A nanobody against a DUF7673 domain-containing protein

The starting design is a 120-residue nanobody that rests all three CDR loops against a mostly helical surface of its target, a DUF7673 domain-containing protein from Burkholderiales.

Target: MATLTDKEIEALRRLIGHAKRDSGQSRRVADFLLAWWNAAQCGGFDFTSMWGCDEAIIEDMITVFAFIGRNNAYPDSLGFESDFVAIIHEWRPELEE

Starting nanobody: QVQLVESGGGLVQPGGSLRLSCAASGFTFSIHDMSWVRQAPGEGFEWVSSIDPYGTVFDGDSAKGRFTTSRDDAKNTLYLQMSNLQPEDTGVYYCATTIGNPHRPYIRSWGQGTQVTVSS

Backbone model:
């Protein structure tokens, strides 16, 4: 059963928003999200990267990570494909060649 | 610019085999997920298989047990070894670069395709 709660949706939307910006925290959020979509292609997520993020971002990562751990669902199946393609454009432009 | 050129298609009898190749250039092949996609006459596209940069293969229902996908990063080449071909496998086979969910990949670039025809 792959349905996000309202809390999980809002956490994920906030993380997506951060990933679309151009900062050091933005890169860390993008790394987190893209490791969920396809780590072999986009790289894994170094857990200590959380230490470079604001507390609110870390809490949202924990919320989404708990969803990922409990559900076999990719973000494209949850309605976030276009957002994740945009994150690829910003942070993995070599994959758009 | 990305270029993908498929070859190895042809006419084969039921139960036969073909080996498709896809020559890739204009991008860093070794970091890309690569996929085979096919289209039967008058139908939509069907994902056949994907292979990630680690060499892990993800097969669609049509490939399971009959088709083998591989890559040679030194030669920038993707392969599809097809065996026990049936008339239902007839179609145009495309090589693609893909991103995202390896079980339902998002297609970035396509080749021109190679025709596979299976008939008695």
């Amino acid at each position: 059963m792959a349905t996000l709660t309202d809390k999980e949706i809002e956490a994920l939307r906030r993380l997506i928003g951060h990933a679309k910006r151009d900062s050091g925290q933005s890169r860390r959020v993008a790394d987190f999200l893209l490791a969920w979509w396809n780590a072999a292609q986009c790289g894994g997520f170094d857990f200590t990267s959380m230490w470079g993020c604001d507390e609110a971002i870390i809490e949202d990562m924990i919320t989404v990570f708990a969803f990922i751990g409990r559900n076999n669902a990719y973000p494209d199946s949850l309605g976030f494909e276009s957002d994740f393609v945009a994150i690829i454009h910003e942070w993995r432009p070599e994959l758009e060649e | 610019q990305v270029q993908l050129v498929e070859s190895g298609g042809g006419l084969v009898q039921p139960g036969g085999s073909l080996r498709l190749s896809c020559a890739a250039s204009g991008f860093t092949f070794s970091i890309h997920d690569m996929s085979w996609v096919r289209q039967a006459p008058g139908e939509g596209f069907e994902w056949v298989s994907s292979i990630d940069p680690y060499g892990t293969v993800f097969d669609g229902d049509s490939a399971k047990g009959r088709f083998t996908t591989s890559r040679d990063d030194a030669k920038n080449t993707l392969y599809l070894q097809m065996s026990n071909l049936q008339p239902e496998d007839t179609g145009v086979y495309y090589c693609a670069t893909t991103i995202g969910n390896p079980h339902r990949p998002y297609i970035r670039s396509w080749g021109q395709g190679t025709q596979v025809t299976v008939s008695s």

Numbering runs sequentially along each chain, and residues belong to the nanobody unless assigned to the target. CDR3 supplies most contacts: its backbone hydrogen-bonds to the target's Asn38 and Gln41, while Arg104 and Arg108 form salt bridges with the target's Asp76 and Glu96. CDR1 reaches the target's Gln41, Glu94 and Leu95, and CDR2 covers the target's Ala40.

Every structure and binding outcome here is computed rather than measured. Each candidate is built from and compared with the parent, the best design so far.

The first candidate swaps aspartate 33 to glutamate and glycine 100 to serine. Asp33 in CDR1 hydrogen-bonds to the target's Asn38, and the Gly100 backbone in CDR3 to the target's Asn38 and Gln41. Predicted affinity decreases sharply. No reliable complex emerges; either larger side chain might crowd this spot.

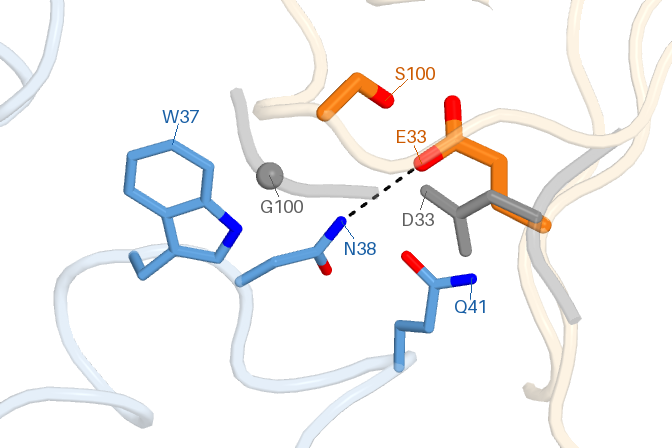
Glutamate 33 and serine 100 near the target's Trp37, Asn38 and Gln41, with old side chains gray, new ones orange and target residues blue. In every panel, a dashed line is a polar contact in that particular model; a bond that most other predictions lack is treated as absent in the text.

Next comes threonine 98 to valine, at a CDR3 residue whose backbone hydrogen-bonds to the target's Gln41. The swap is predicted to diminish binding greatly, leaving the placement uncertain. Valine has a similar shape but no hydroxyl, so that group may help hold the loop's conformation.

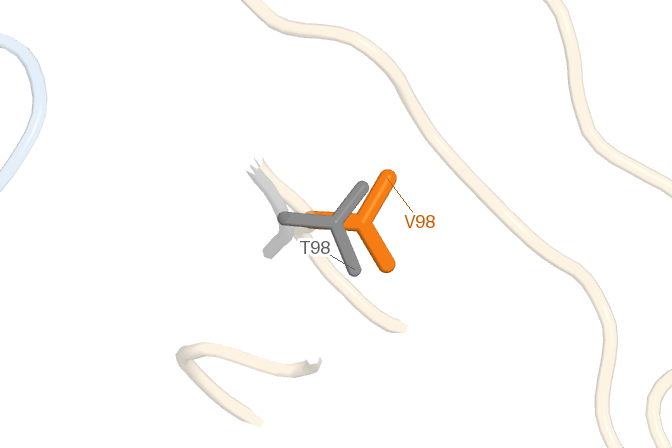
Threonine 98 to valine, with no target residue close enough to draw.

Tyr106 in CDR3 lies against the target's Glu81 and Val85. With tyrosine 106 to serine, predicted affinity is essentially unchanged, and the parent stays. Serine hydrogen-bonds to that glutamate, perhaps offsetting the lost ring, while Ile99 loses contact with the target's Trp37.

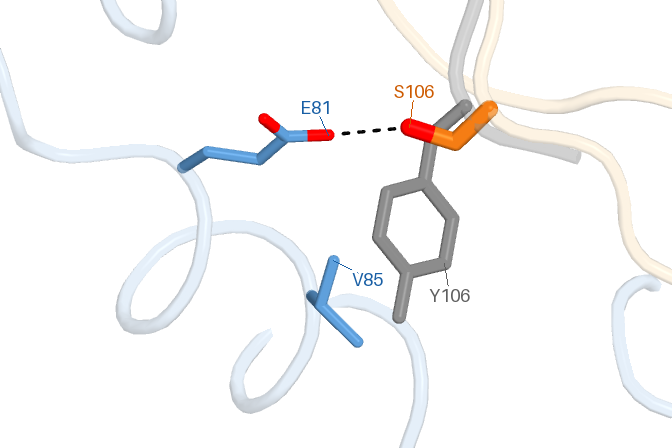
Tyrosine 106 to serine beside the target's Glu81 and Val85.

One candidate combines phenylalanine 27 to lysine, proline 53 to isoleucine and glycine 100 to aspartate. Phe27 in CDR1 touches the target's Glu97, Pro53 in CDR2 meets the target's Ala40 and Gln41, and Gly100 makes its backbone bonds. Predicted affinity decreases steeply. Without a dependable structure, no single swap can be blamed.

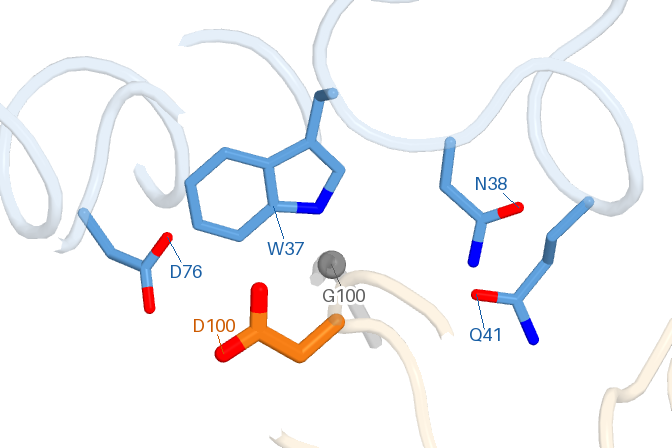
Glycine 100 to aspartate among the target's Trp37, Asn38, Gln41 and Asp76.

Tyrosine 106 to arginine again replaces the ring beside the target's Glu81 and Val85. This is predicted to boost binding, and the candidate becomes the parent. Arginine forms a salt bridge with the glutamate while still touching the valine, though Ile99 leaves the target's Trp37. Pairing charges without giving up the nonpolar contact probably explains the gain.

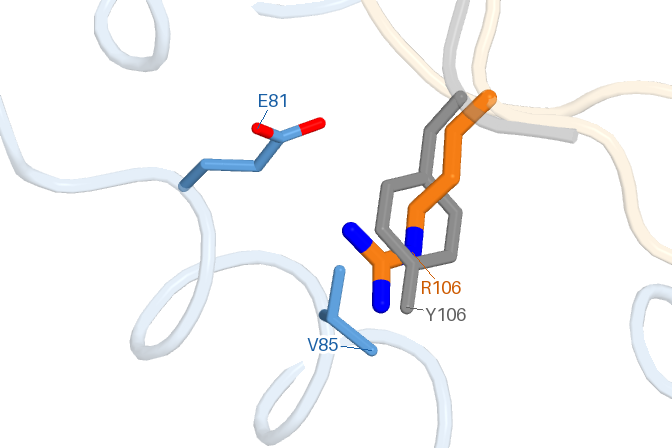
Tyrosine 106 to arginine beside the target's Glu81 and Val85.

Aspartate 33 to threonine alters a residue that bonds to the target's Asn38 and leans on the target's Gln41. Predicted affinity decreases. Threonine only grazes both, so the lost hydrogen bond apparently goes unreplaced in this parent.

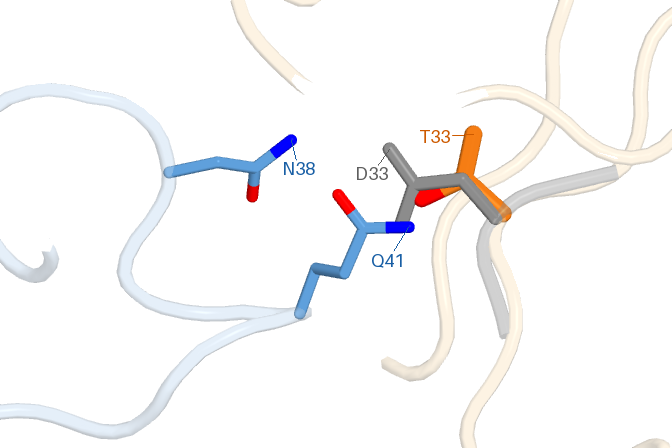
Aspartate 33 to threonine near the target's Asn38 and Gln41.

The next swaps are tyrosine 54 to arginine, asparagine 101 to serine and arginine 106 to tyrosine. Tyr54 in CDR2 covers the target's Ala40, Asn101 in CDR3 touches the target's Tyr74 and hydrogen-bonds to its Asp76, and Arg106 holds the new salt bridge. Together they are predicted to diminish binding severely, with no credible docking. Tyr106 was tolerated earlier, which casts suspicion on the other two.

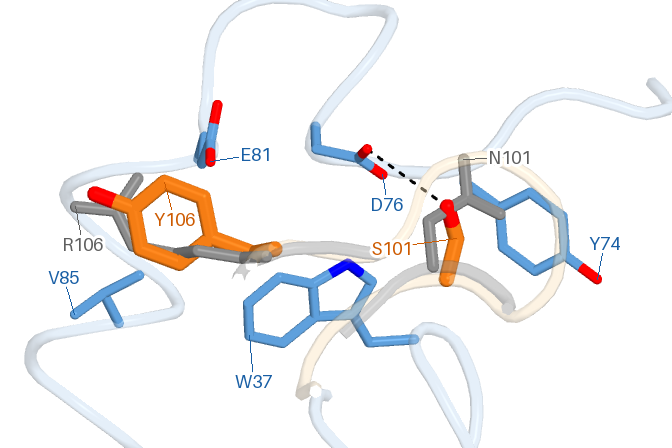
Serine 101 and tyrosine 106 with the target's Trp37, Tyr74, Asp76, Glu81 and Val85.

Another candidate carries aspartate 52 to phenylalanine, tyrosine 54 to leucine and glycine 100 to valine. The first two residues contact the target's Ala40 from CDR2, and Gly100 bonds to the target's Asn38 and Gln41. Predicted affinity decreases greatly, and the position is unresolved. Gly100 has now been replaced in three large losses, though never alone.

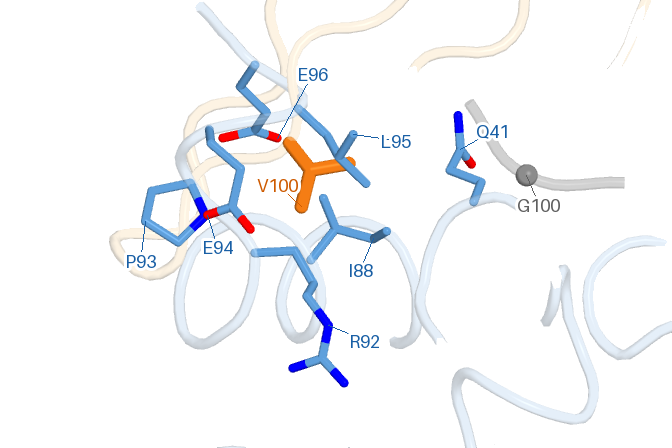
Glycine 100 to valine, overlaid on the earlier design's pose, with target residues including Gln41, Ile88 and Leu95.

Proline 53 to lysine exchanges a rigid ring, seated against the target's Ala40 and Gln41, for a flexible charged chain. The result is a large decrease in predicted affinity. Lysine hardly reaches either residue. Pro102 and His103 gain contacts with the target's Asn38 and Tyr74, but Ile31 and His32 lose the target's Glu94 and Leu95, suggesting that the nanobody shifts in this parent.

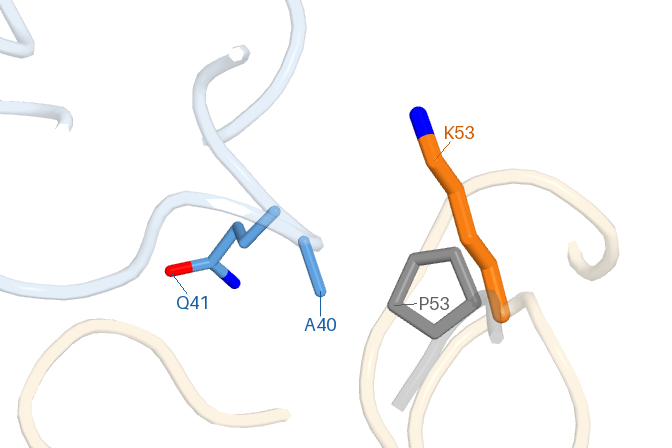
Proline 53 to lysine near the target's Ala40 and Gln41.

Asparagine 101 to isoleucine changes the residue adjoining the target's Tyr74 and Asp76. It is predicted to diminish binding drastically, and no trustworthy complex forms. Isoleucine's side chain cannot hydrogen-bond to the aspartate, a plausible cause.

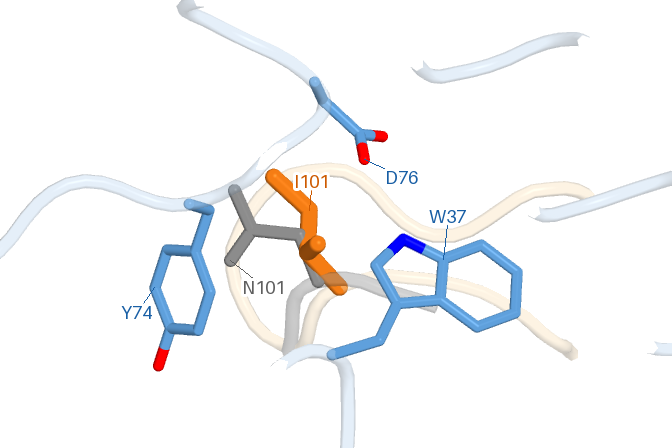
Asparagine 101 to isoleucine by the target's Trp37, Tyr74 and Asp76.

Phenylalanine 27 to leucine, isoleucine 31 to aspartate and asparagine 101 to glycine come together. Phe27 now only brushes the target's Glu97, Ile31 in CDR1 contacts the target's Glu94 and Leu95, and Asn101 bonds to the target's Asp76. Predicted affinity decreases sharply, with no settled placement. Losing that bond, or putting an acid beside a glutamate, could be responsible.

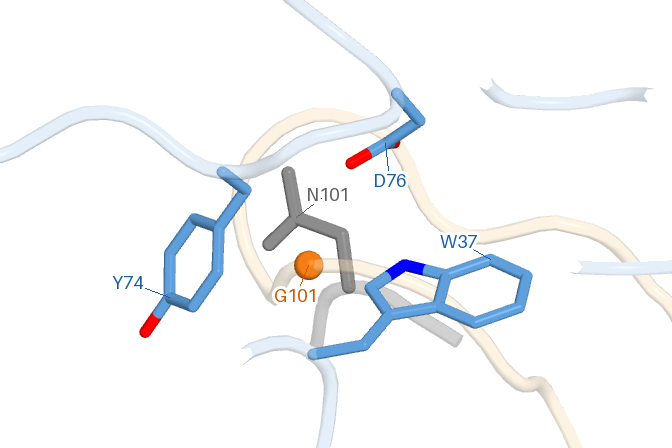
Asparagine 101 to glycine by the target's Trp37, Tyr74 and Asp76.

Phenylalanine 27 to tryptophan is paired with proline 102 to methionine. Phe27 is marginal, while Pro102 in CDR3 rests against the target's Tyr74. The pair is predicted to diminish binding greatly. The structure is uncertain, but removing proline may loosen the loop.

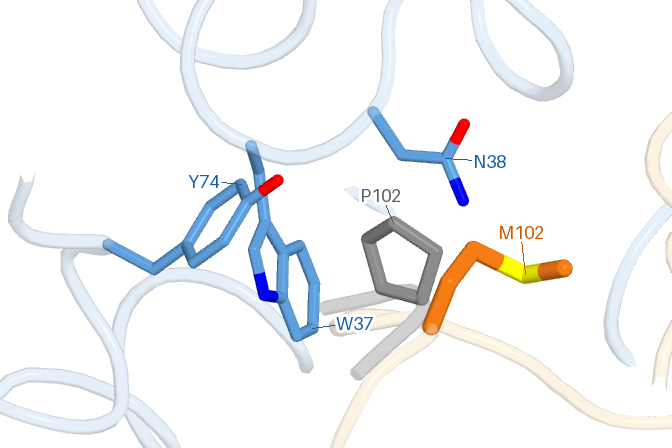
Proline 102 to methionine near the target's Trp37, Asn38 and Tyr74.

A further candidate makes three swaps: aspartate 33 to threonine, phenylalanine 58 to histidine and arginine 108 to isoleucine. Asp33 bonds to the target's Asn38, Phe58 in CDR2 has no consistent contact, and Arg108 by now only skims the target's Leu95. Predicted affinity increases, and all three pass into the new parent. Thr33 hydrogen-bonds to the target's Gln41, Ile108 lies against the target's Glu96, and His58 stays off the interface. Since Thr33 alone was unfavorable, its companions seem to matter, but their shares are unknown.

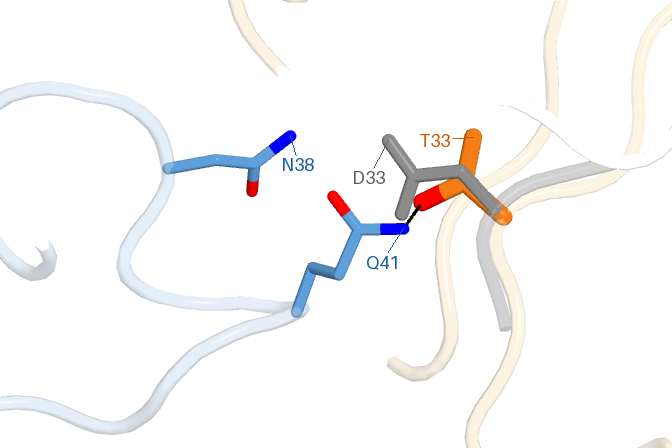
Aspartate 33 to threonine beside the target's Asn38 and Gln41.

Proline 53 to glutamate places an acid where the ring meets the target's Ala40 and Gln41. Predicted affinity decreases steeply, and no reliable arrangement appears. Added negative charge may suit this acidic target poorly.

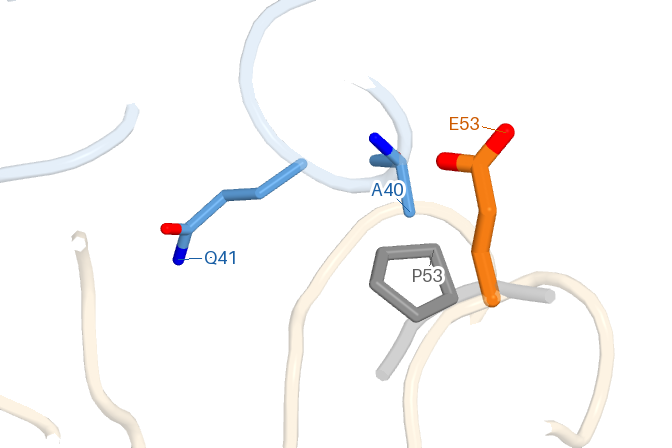
Proline 53 to glutamate near the target's Ala40 and Gln41.

Isoleucine 31 to histidine, proline 53 to glutamine and proline 102 to serine alter the contacts with the target's Glu94 and Leu95, Ala40 and Gln41, and Tyr74, respectively. The combination is predicted to diminish binding severely. With the docking in doubt and all three loops changed, the cause cannot be isolated.

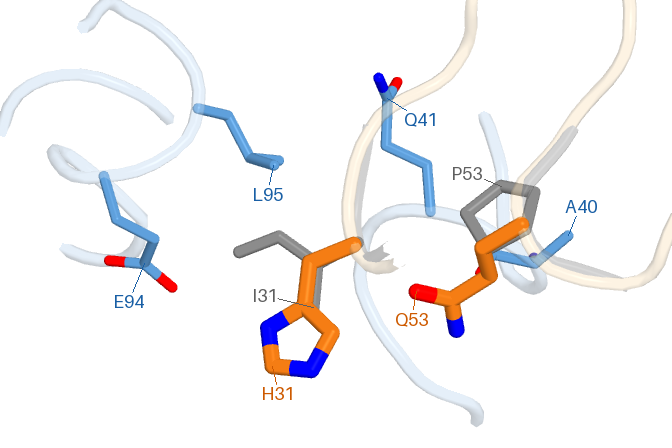
Histidine 31 and glutamine 53, overlaid on the earlier design's pose, with the target's Ala40, Gln41, Glu94 and Leu95.

Phenylalanine 27 to arginine is tried with proline 53 to lysine. Phe27 no longer has a lasting contact, while Pro53 still meets the target's Ala40 and Gln41. These swaps are predicted to boost binding, and both enter the parent. Arg27 makes no stable contact, and Lys53 scarcely touches the target. Ile99 regains the target's Trp37, while Asp52 leaves the target's Ala40. The contacts do not clearly explain the gain; long-range attraction to the acidic surface is one possibility.

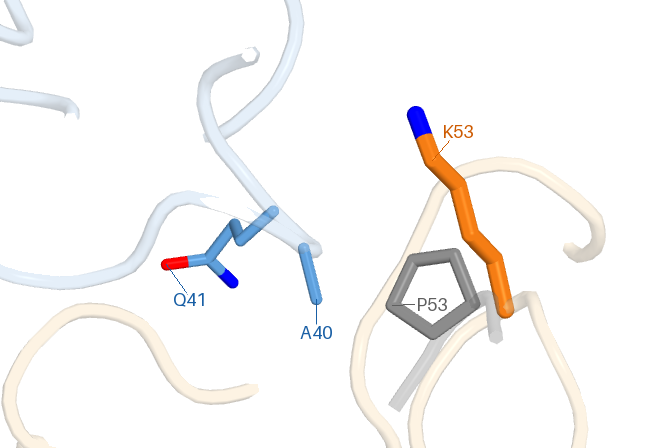
Proline 53 to lysine beside the target's Ala40 and Gln41.

Aspartate 52 to tyrosine accompanies asparagine 101 to serine. Asp52 just grazes the target's Ala40, and Asn101 contacts the target's Tyr74 and Asp76. Predicted affinity decreases greatly. Yet Tyr52 touches the alanine and hydrogen-bonds to the target's Asn38, and Ser101 keeps the bond to the aspartate. Tyr54 does lose the alanine, but the contacts hardly account for so large a drop.

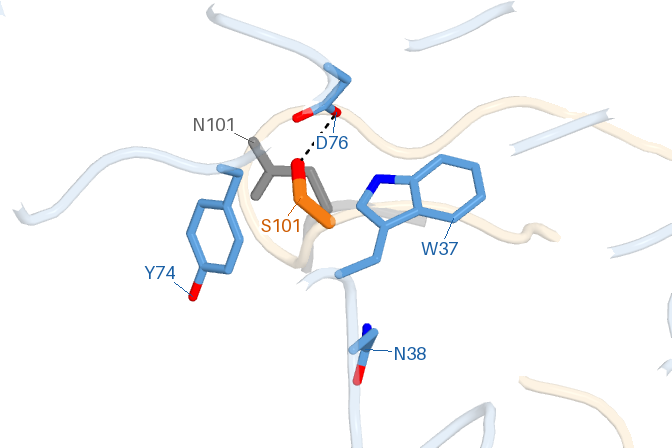
Asparagine 101 to serine among the target's Trp37, Asn38, Tyr74 and Asp76.

Lysine 53 to proline reverts a residue only loosely touching the target's Ala40 and Gln41. Predicted affinity holds about steady, so the parent keeps lysine. Proline recovers both contacts, and Asp52 returns to the alanine. Because lysine is dispensable here, Arg27 probably supplied the earlier gain.

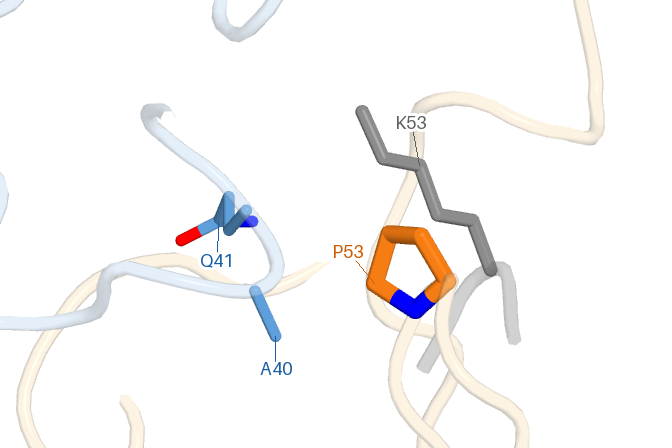
Lysine 53 to proline beside the target's Ala40 and Gln41.

Threonine 33 to isoleucine, isoleucine 99 to valine and arginine 106 to aspartate are combined. Thr33 bonds to the target's Gln41, Ile99 in CDR3 nestles against the target's Trp37, Gln41 and Ile88, and Arg106 pairs with the target's Glu81. This is predicted to diminish binding greatly, with no convincing complex. Repulsion between Asp106 and that glutamate may contribute, as may the lost hydroxyl and smaller hydrophobic side chain.

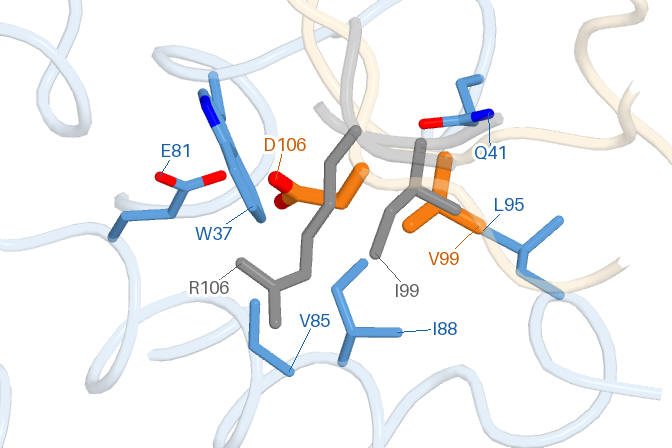
Valine 99 and aspartate 106, overlaid on the earlier design's pose, with target residues including Trp37, Glu81, Val85 and Ile88.

The best design carries Arg27, Thr33, Lys53, His58, Arg106 and Ile108. Its predicted affinity is far above the starting design's, and its interface is modelled with confidence.

Final nanobody: QVQLVESGGGLVQPGGSLRLSCAASGRTFSIHTMSWVRQAPGEGFEWVSSIDKYGTVHDGDSAKGRFTTSRDDAKNTLYLQMSNLQPEDTGVYYCATTIGNPHRPRIISWGQGTQVTVSS

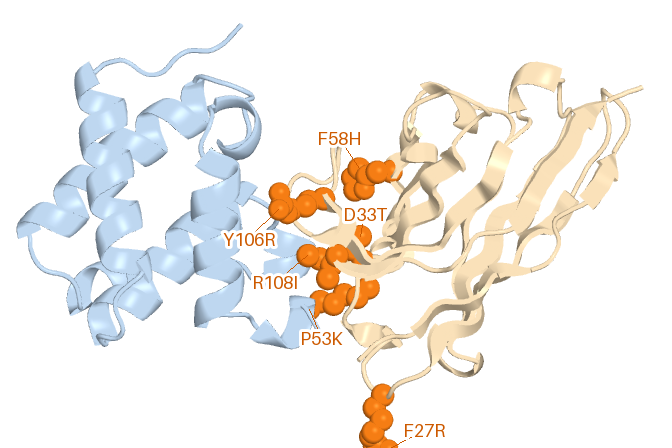
The final complex, with the target pale blue, the nanobody pale orange and side chains that differ from the start as orange spheres.

The predictions favor preserving the CDR3 core. Thr98 and Gly100 offer backbone bonds to the target's Gln41, with Gly100 also reaching the target's Asn38, and hydrophobic Ile99 meets the target's Trp37 and Ile88. Polar Asn101 bonds to the target's Asp76, while Pro102 and His103 rest against the target's Tyr74. Position 106 does best with a long, positive side chain spanning the target's Glu81 and Val85. Around this core, Ile31, His32, Tyr54 and Ile108 provide surface contact, and Arg27 appears to help without touching.

The predictions disfavor valine at 98, isoleucine at 101 and glutamate at 53, each costly alone. Replacing Gly100 or Pro102 also looks risky, though the evidence comes only from combined swaps. Thr33 and Lys53 are favored or tolerated only in the right company, so neither should be transferred on its own.